Researcher: The target is gamma-glutamylcyclotransferase from Gammaproteobacteria: MALTSDTLVAVYGTLKRGCSNHHLLRKAHWLGRDRLAALALYDLGPYPAVAPAASRKFTPGVQVEIYRVTPGQLLQLDILEDHREHNPAAGLYQRQLRPSRFGPAWVYLYNGALKGQRVVPSGSW

The starting design is a 65-residue minibinder: MSEEDREFVLRQFRGFRELFPNLSNKELYDLVIKFGFDMKEYRETFKERGIKPEDLKELFEEFAQ

Where do they meet?

Modeller: Nothing here has been made or tested; structures and outcomes alike are predictions. The site centres on a target strand and loop running from Leu97 to Pro104. In the binder's first helix, Arg11 and Gln12 hydrogen-bond to that loop's backbone, while Phe8, Phe16 and Leu19 supply nonpolar contacts. Tyr42, in a binder loop, lies across target Leu97, Arg98 and Pro99. From the binder's third helix, Glu44 and Glu48 form salt bridges with target Arg56 and Arg35, respectively.

Researcher: If we introduce p.Glu18Asn + p.Glu41Ser, should we expect the binder to improve?

Modeller: Yes, improvement is expected, and this variant becomes the parent, the best design so far. In the first helix, position 18 trades a salt bridge with target Arg68 for a hydrogen bond to target Ser5. In the binder loop, Ser41 stays against target Arg98 and adds a hydrogen bond to it. Either mutation could be responsible.

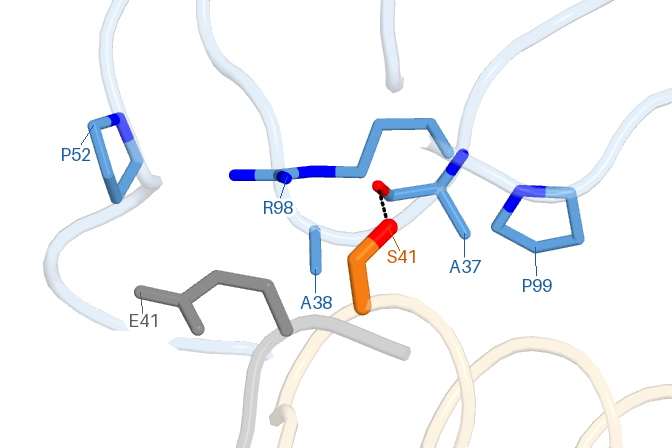
The p.Glu41Ser mutation, with the old side chain gray, the new one orange, and target residues including Arg98 and Pro99 blue. The close-ups each come from a single predicted structure, whose polar contacts are dashed; the text follows the consensus of the predictions, so the two can differ.

Researcher: Does p.Gly15Ile help or hurt?

Modeller: It is predicted to hurt badly. Gly15, in the first helix, only grazes target Pro104, and with isoleucine there the binder cannot be placed reliably. The helix probably passes too close to leave room for a branched side chain.

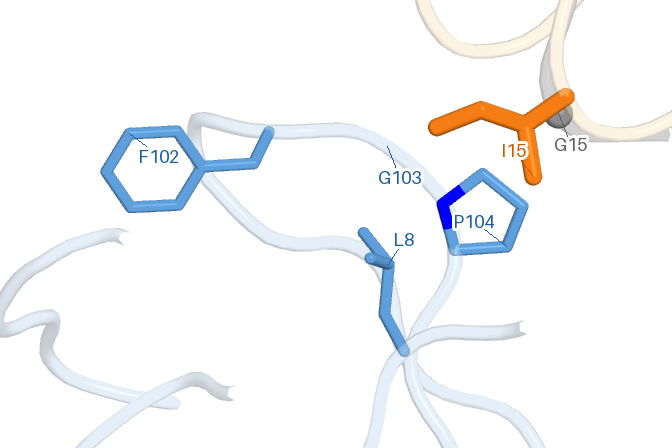
The p.Gly15Ile mutation overlaid on the parent's pose, near target Phe102, Gly103 and Pro104.

Researcher: Should p.Arg11Trp + p.Gln12Asn be considered a downgrade from the parent?

Modeller: Yes, a large predicted downgrade. Binder Arg11 and Gln12 hydrogen-bond to the backbone of target Arg101 and Ser100, and the variant has no dependable binding mode. Tryptophan may be too bulky, or asparagine too short to reach.

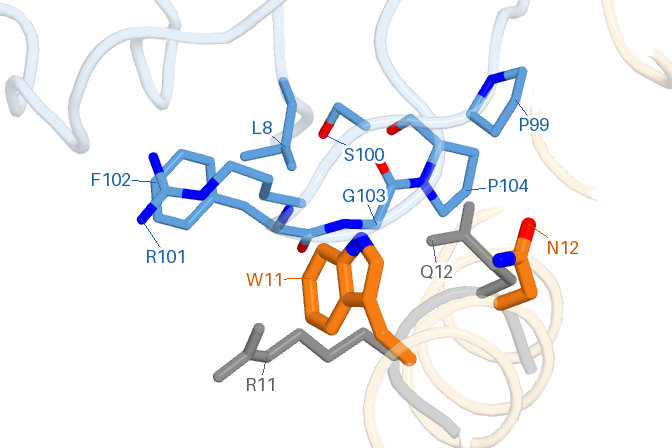
The p.Arg11Trp + p.Gln12Asn mutations overlaid on the parent's pose, beside target Ser100, Arg101 and Phe102.

Researcher: Is p.Leu19Ile + p.Lys40Tyr + p.Tyr42Val deleterious to binding?

Modeller: Yes, it is predicted to be deleterious. Ile19, in the first helix, keeps target Leu97 and adds target Met1 and Pro104. In the binder loop, Tyr40 brushes target Ala38 and Arg56 where lysine had no steady partner, and Val42 retains target Arg98 and Pro99. These contacts don't explain the decline.

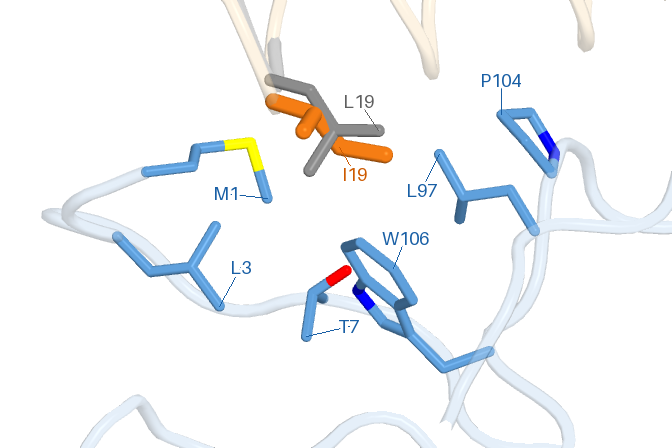
The p.Leu19Ile mutation among target Met1, Leu97 and Pro104.

Researcher: Should we expect an improvement from p.Arg11Gln?

Modeller: Yes, a large improvement is expected, and this becomes the parent. Gln11 gives up the hydrogen bond to the target's Arg101 backbone but rests against that residue and Phe102. Elsewhere, binder Ser41 gains a backbone hydrogen bond with target Arg98, and binder Tyr42 reaches target Pro104. Removing a positive charge beside target Arg101 plausibly relieves repulsion.

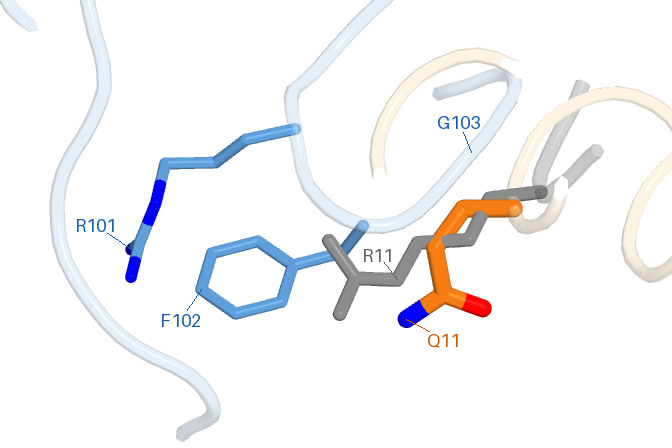
The p.Arg11Gln mutation beside target Arg101, Phe102 and Gly103.

Researcher: Does p.Phe16Met + p.Leu19Gly help or hurt?

Modeller: It hurts severely in the predictions. Both original first-helix residues cover target Pro104, and the leucine also meets target Leu97. No trustworthy complex emerges without them, perhaps because nonpolar surface is lost and glycine loosens the helix.

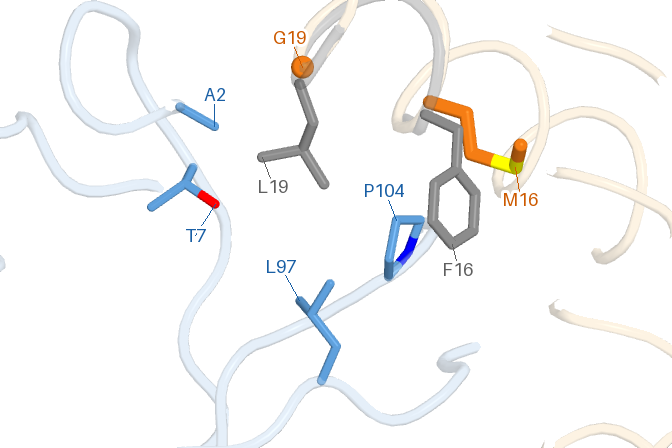
The p.Phe16Met + p.Leu19Gly mutations overlaid on the parent's pose, near target Leu97 and Pro104.

Researcher: Would p.Gln12Met count as a downgrade?

Modeller: Yes, a steep one, as modelled. Binder Gln12 hydrogen-bonds to the backbone of target Ser100 and sits against target Gly103, whereas the variant's placement is uncertain. Methionine is similar in size but lacks the amide, which suggests that the hydrogen bond matters.

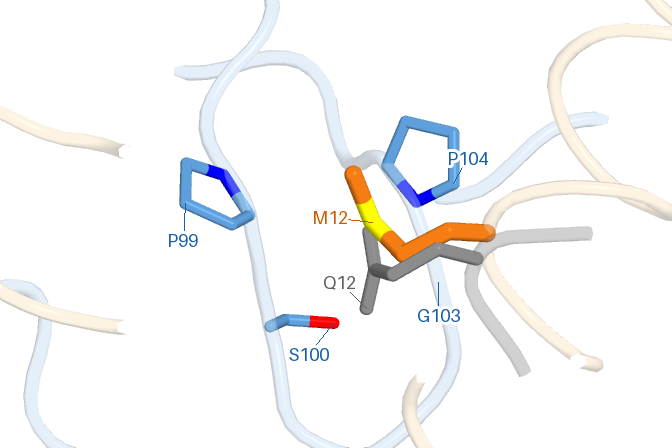
The p.Gln12Met mutation beside target Ser100 and Gly103.

Researcher: Is p.Lys47Asp + p.Glu48Thr deleterious?

Modeller: Yes, it is computed to be strongly deleterious. In the third helix, Asp47 removes a positive charge near target Arg56 but hardly touches it, while Thr48 loses the salt bridge to target Arg35. Binder Glu44 also loses its bridge to target Arg56. Those losses probably outweigh any relief of repulsion.

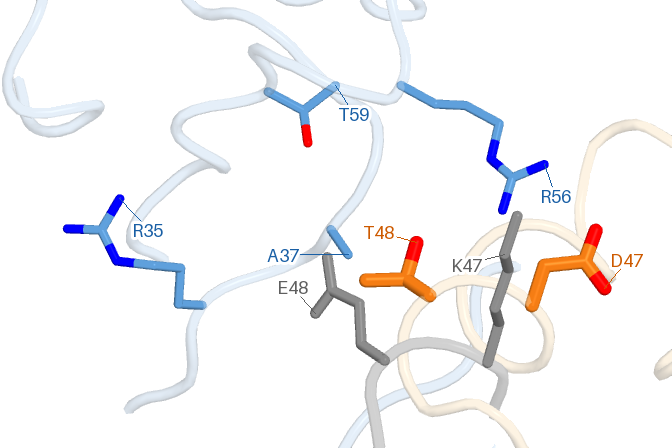
The p.Lys47Asp + p.Glu48Thr mutations with target Arg35 and Arg56.

Researcher: If we introduce p.Gln11Arg + p.Gln12Ala, should the binder improve?

Modeller: No, expect a sharp decline. Arginine returns to binder position 11, reversing the earlier gain, and alanine cannot make glutamine's side-chain hydrogen bond to target Ser100. Both may contribute, though there is no reliable structure to inspect.

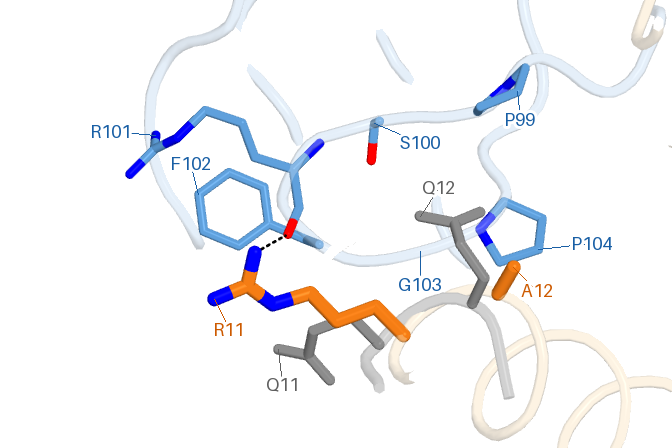
The p.Gln11Arg + p.Gln12Ala mutations near target Ser100, Arg101 and Phe102.

Researcher: Does p.Gln11Glu + p.Tyr42Glu help or hurt?

Modeller: It is expected to hurt greatly. Binder Glu11 only skims the target loop that glutamine rested on. Binder Glu42 gains a salt bridge with target Arg98 but loses target Leu97 and Pro104, and the binder's Glu48 bridge disappears. A new charge pair seems poor compensation for the ring's broad coverage.

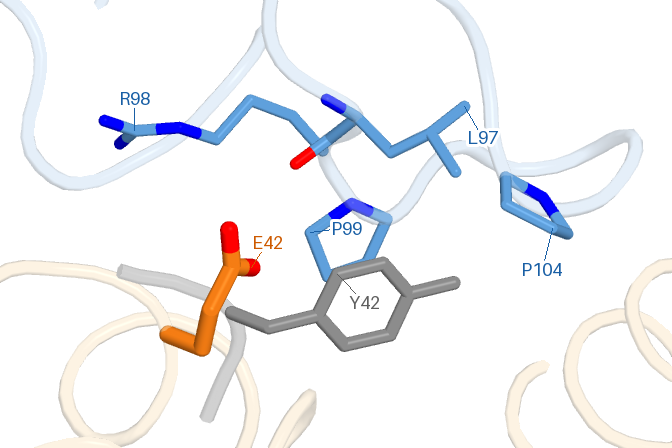
The p.Tyr42Glu mutation with target Leu97, Arg98, Pro99 and Pro104.

Researcher: Is p.Gln11Asp + p.Leu19Tyr + p.Tyr42Phe a downgrade from the parent?

Modeller: Yes, a major predicted downgrade. The original residues touch much of the target stretch from Leu97 to Pro104, and the variant finds no convincing position. Binder Tyr19 might crowd the space leucine fills, but the mutations cannot be separated here.

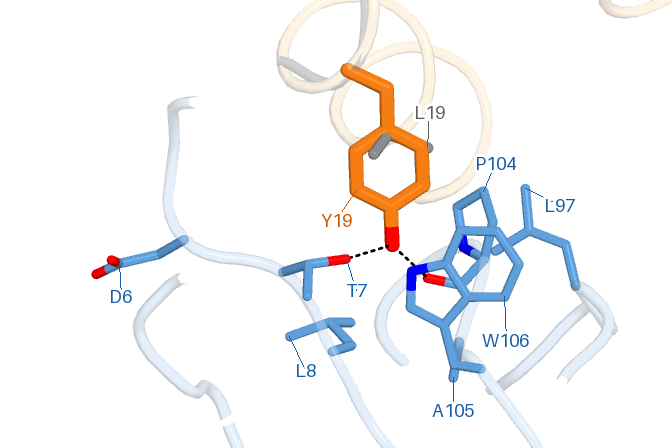
The p.Leu19Tyr mutation near target Leu97, Pro104 and Trp106.

Researcher: Is p.Gln12Glu + p.Glu48Gln deleterious to binding?

Modeller: Yes, severely so in the predictions, and the binding geometry is unresolved. Binder Glu12 cannot donate a side-chain hydrogen bond to the target's Ser100 backbone, and neutral Gln48 cannot form a salt bridge with target Arg35. Shape is nearly preserved, so chemistry is the likely cause.

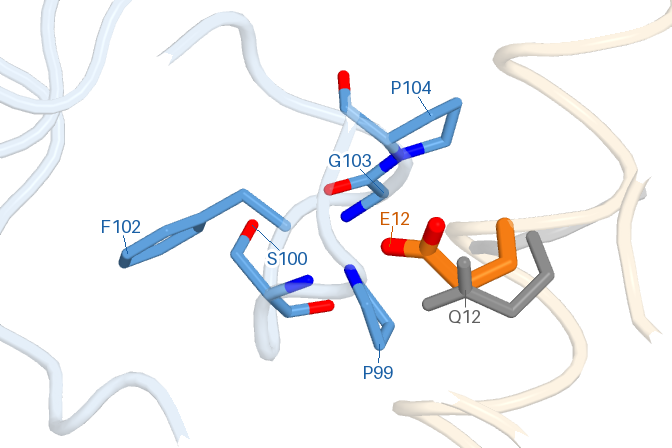
The p.Gln12Glu mutation overlaid on the parent's pose, beside target Ser100 and Gly103.

Researcher: Should we expect p.Tyr42Phe alone to improve the binder?

Modeller: No, expect a decline. The ring still covers target Leu97, Arg98, Pro99 and Pro104, but binder Leu19 loses target Pro104, and binder Glu48 its bridge to target Arg35. The hydroxyl may help seat the binder, although the local contacts don't show how.

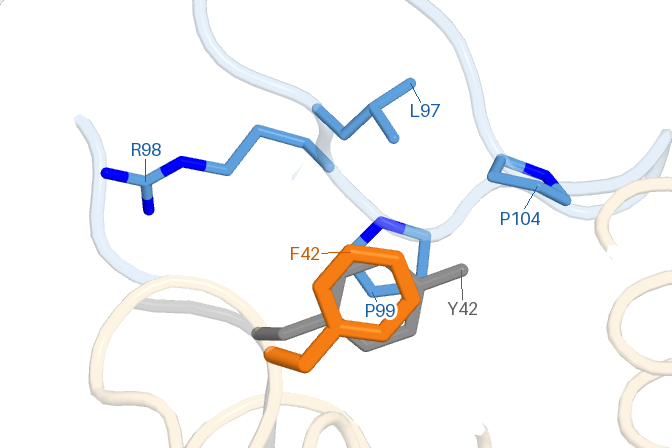
The p.Tyr42Phe mutation with target Leu97, Arg98, Pro99 and Pro104.

Researcher: Does p.Phe16Ser + p.Tyr42Asp + p.Glu48Asp help or hurt?

Modeller: It hurts heavily, as computed, leaving no credible pose. The binder's rings against target Pro104 become small polar groups, and the acid reaching target Arg35 is shortened. Any of these could be costly.

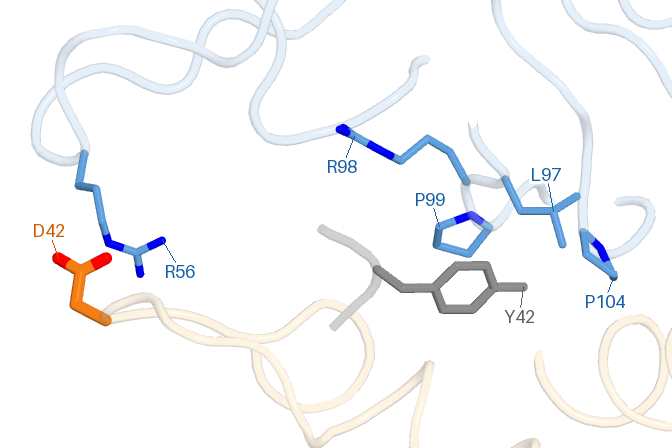
The p.Tyr42Asp mutation overlaid on the parent's pose, near target Leu97, Arg98 and Pro99.

Researcher: Should p.Gln11Asn + p.Arg14Lys + p.Lys40Glu be considered a downgrade?

Modeller: No, it is a predicted upgrade and becomes the parent. Binder Asn11 keeps target Phe102 and hydrogen-bonds to the target's Arg101 backbone, as arginine once did, but without the charge. In the binder loop, Glu40 replaces an unengaged lysine and forms a salt bridge with target Arg56. Position 14 has no steady contact either way, so the new bonds are the likelier contributors.

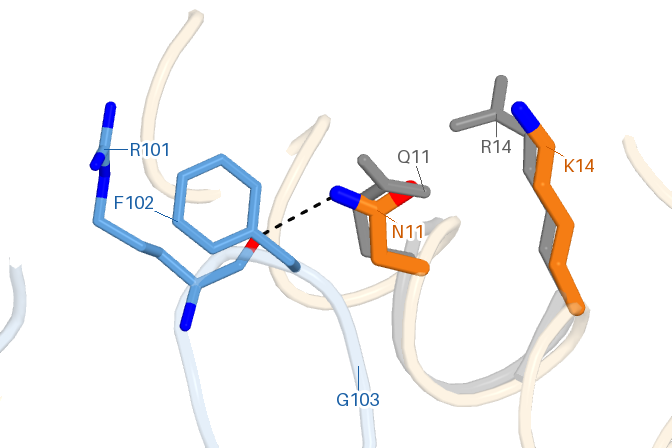
The p.Gln11Asn + p.Arg14Lys mutations with target Arg101, Phe102 and Gly103.

Researcher: Is p.Phe20Arg + p.Tyr42Met deleterious?

Modeller: Yes, it is predicted to be highly deleterious. Arg20, in the loop after the first helix, touches target Met1 as phenylalanine does, but brings charge to a nonpolar partner. Binder Met42 keeps target Arg98 and Pro99 while losing Leu97 and Pro104. Either change might be to blame.

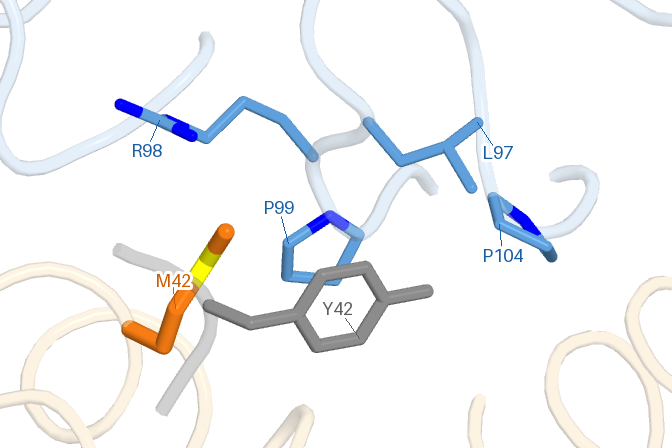
The p.Tyr42Met mutation with target Leu97, Arg98, Pro99 and Pro104.

Researcher: If we introduce p.Met39Ser + p.Tyr42Met, should we expect improvement?

Modeller: No, expect no meaningful change, so the parent stays. Binder loop position 39 has no lasting contact before or after. Met42 again loses target Leu97 and Pro104, while binder Phe16 picks up Leu97. Methionine is thus tolerable in this setting, which casts suspicion on Arg20 in the previous variant, unless Ser39 compensates here.

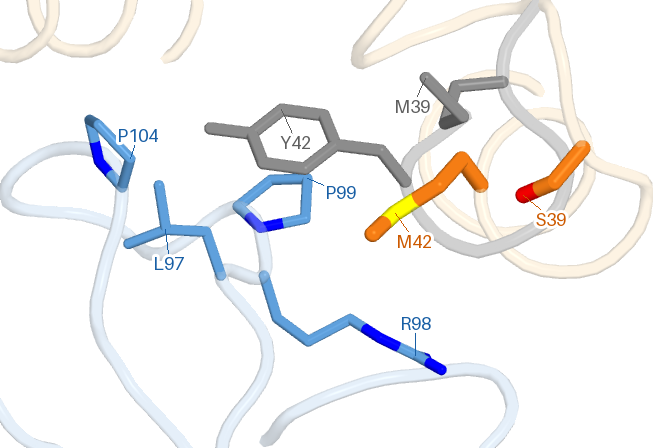
The p.Met39Ser + p.Tyr42Met mutations with target Leu97, Arg98 and Pro99.

Researcher: Does p.Glu40Asp + p.Tyr42Arg help or hurt?

Modeller: It is modelled to hurt a great deal. The binder's shorter Asp40 loses the salt bridge with target Arg56, and Arg42 keeps none of tyrosine's contacts. Binder Ser41 also loses its backbone hydrogen bond. Insufficient reach and repulsion from target Arg98 may together dislodge this loop.

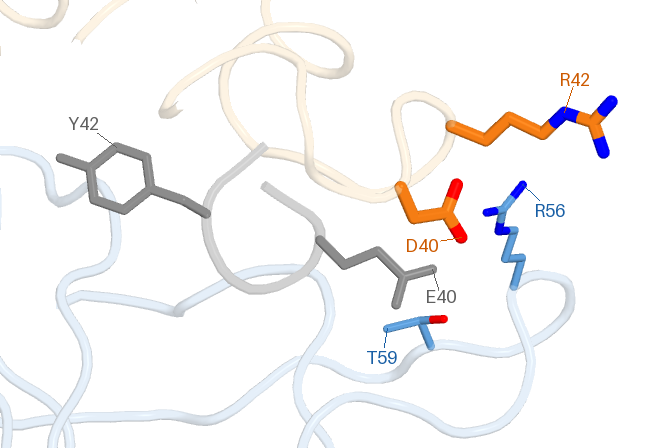
The p.Glu40Asp + p.Tyr42Arg mutations with target Arg56 and Thr59, the parent overlaid on the variant's pose.

Researcher: Would p.Phe20Arg + p.Gly36Ala + p.Met39Ser be a downgrade?

Modeller: Yes, a downgrade is expected. Binder Arg20 still meets target Met1, while position 36 in the second helix and loop position 39 remain without steady partners. Binder Ser41 even gains contacts, so the interface offers no clear explanation. Arg20 is again suspect, though never examined alone.

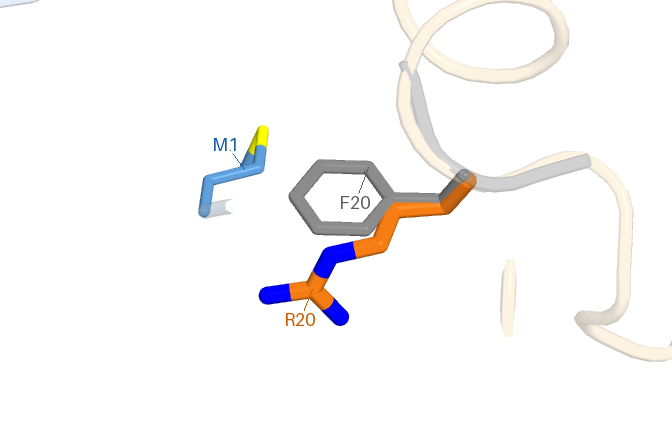
The p.Phe20Arg mutation beside target Met1.

Researcher: Which design is best overall?

Modeller: The one carrying p.Arg11Asn + p.Arg14Lys + p.Glu18Asn + p.Lys40Glu + p.Glu41Ser, which has a confidently modelled interface and is predicted to be far better than the start: MSEEDREFVLNQFKGFRNLFPNLSNKELYDLVIKFGFDMESYRETFKERGIKPEDLKELFEEFAQ

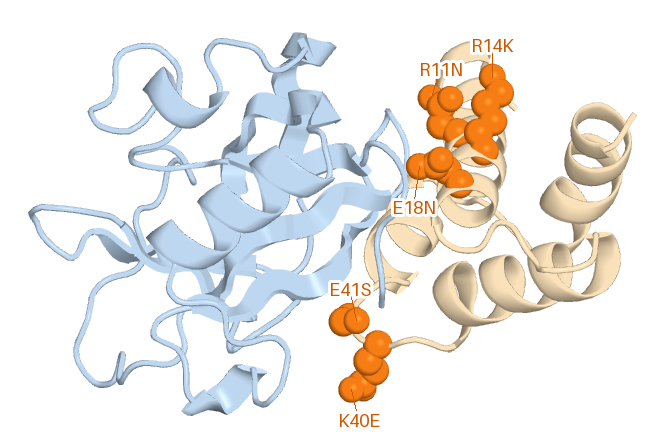
The whole final complex, with the target pale blue, the binder pale orange and side chains that differ from the start as orange spheres.

Researcher: What does this target want from a binder?

Modeller: The predictions favor neutral amides facing the target's Ser100 to Gly103 loop: glutamine at binder position 12, and asparagine or glutamine at 11. Nearby, they favor tiny Gly15, nonpolar Phe16 and Leu19 over the patch formed by target Leu97 and Pro104, and probably Phe20 against target Met1. Tyrosine is preferred at binder position 42, although methionine is tolerated in one combination. The binder's small polar Asn18 and Ser41 add hydrogen bonds, while its glutamates at 40, 44 and 48 pair with target Arg56 and Arg35.

The predictions disfavor bulk at binder position 15, arginine at 11, and replacing Gln12. With less certainty, because those mutations come in combinations, they also disfavor charge at 20 or 42, stripping the nonpolar side chains at 16 and 19, and shortening or neutralizing the glutamates that reach the target's arginines.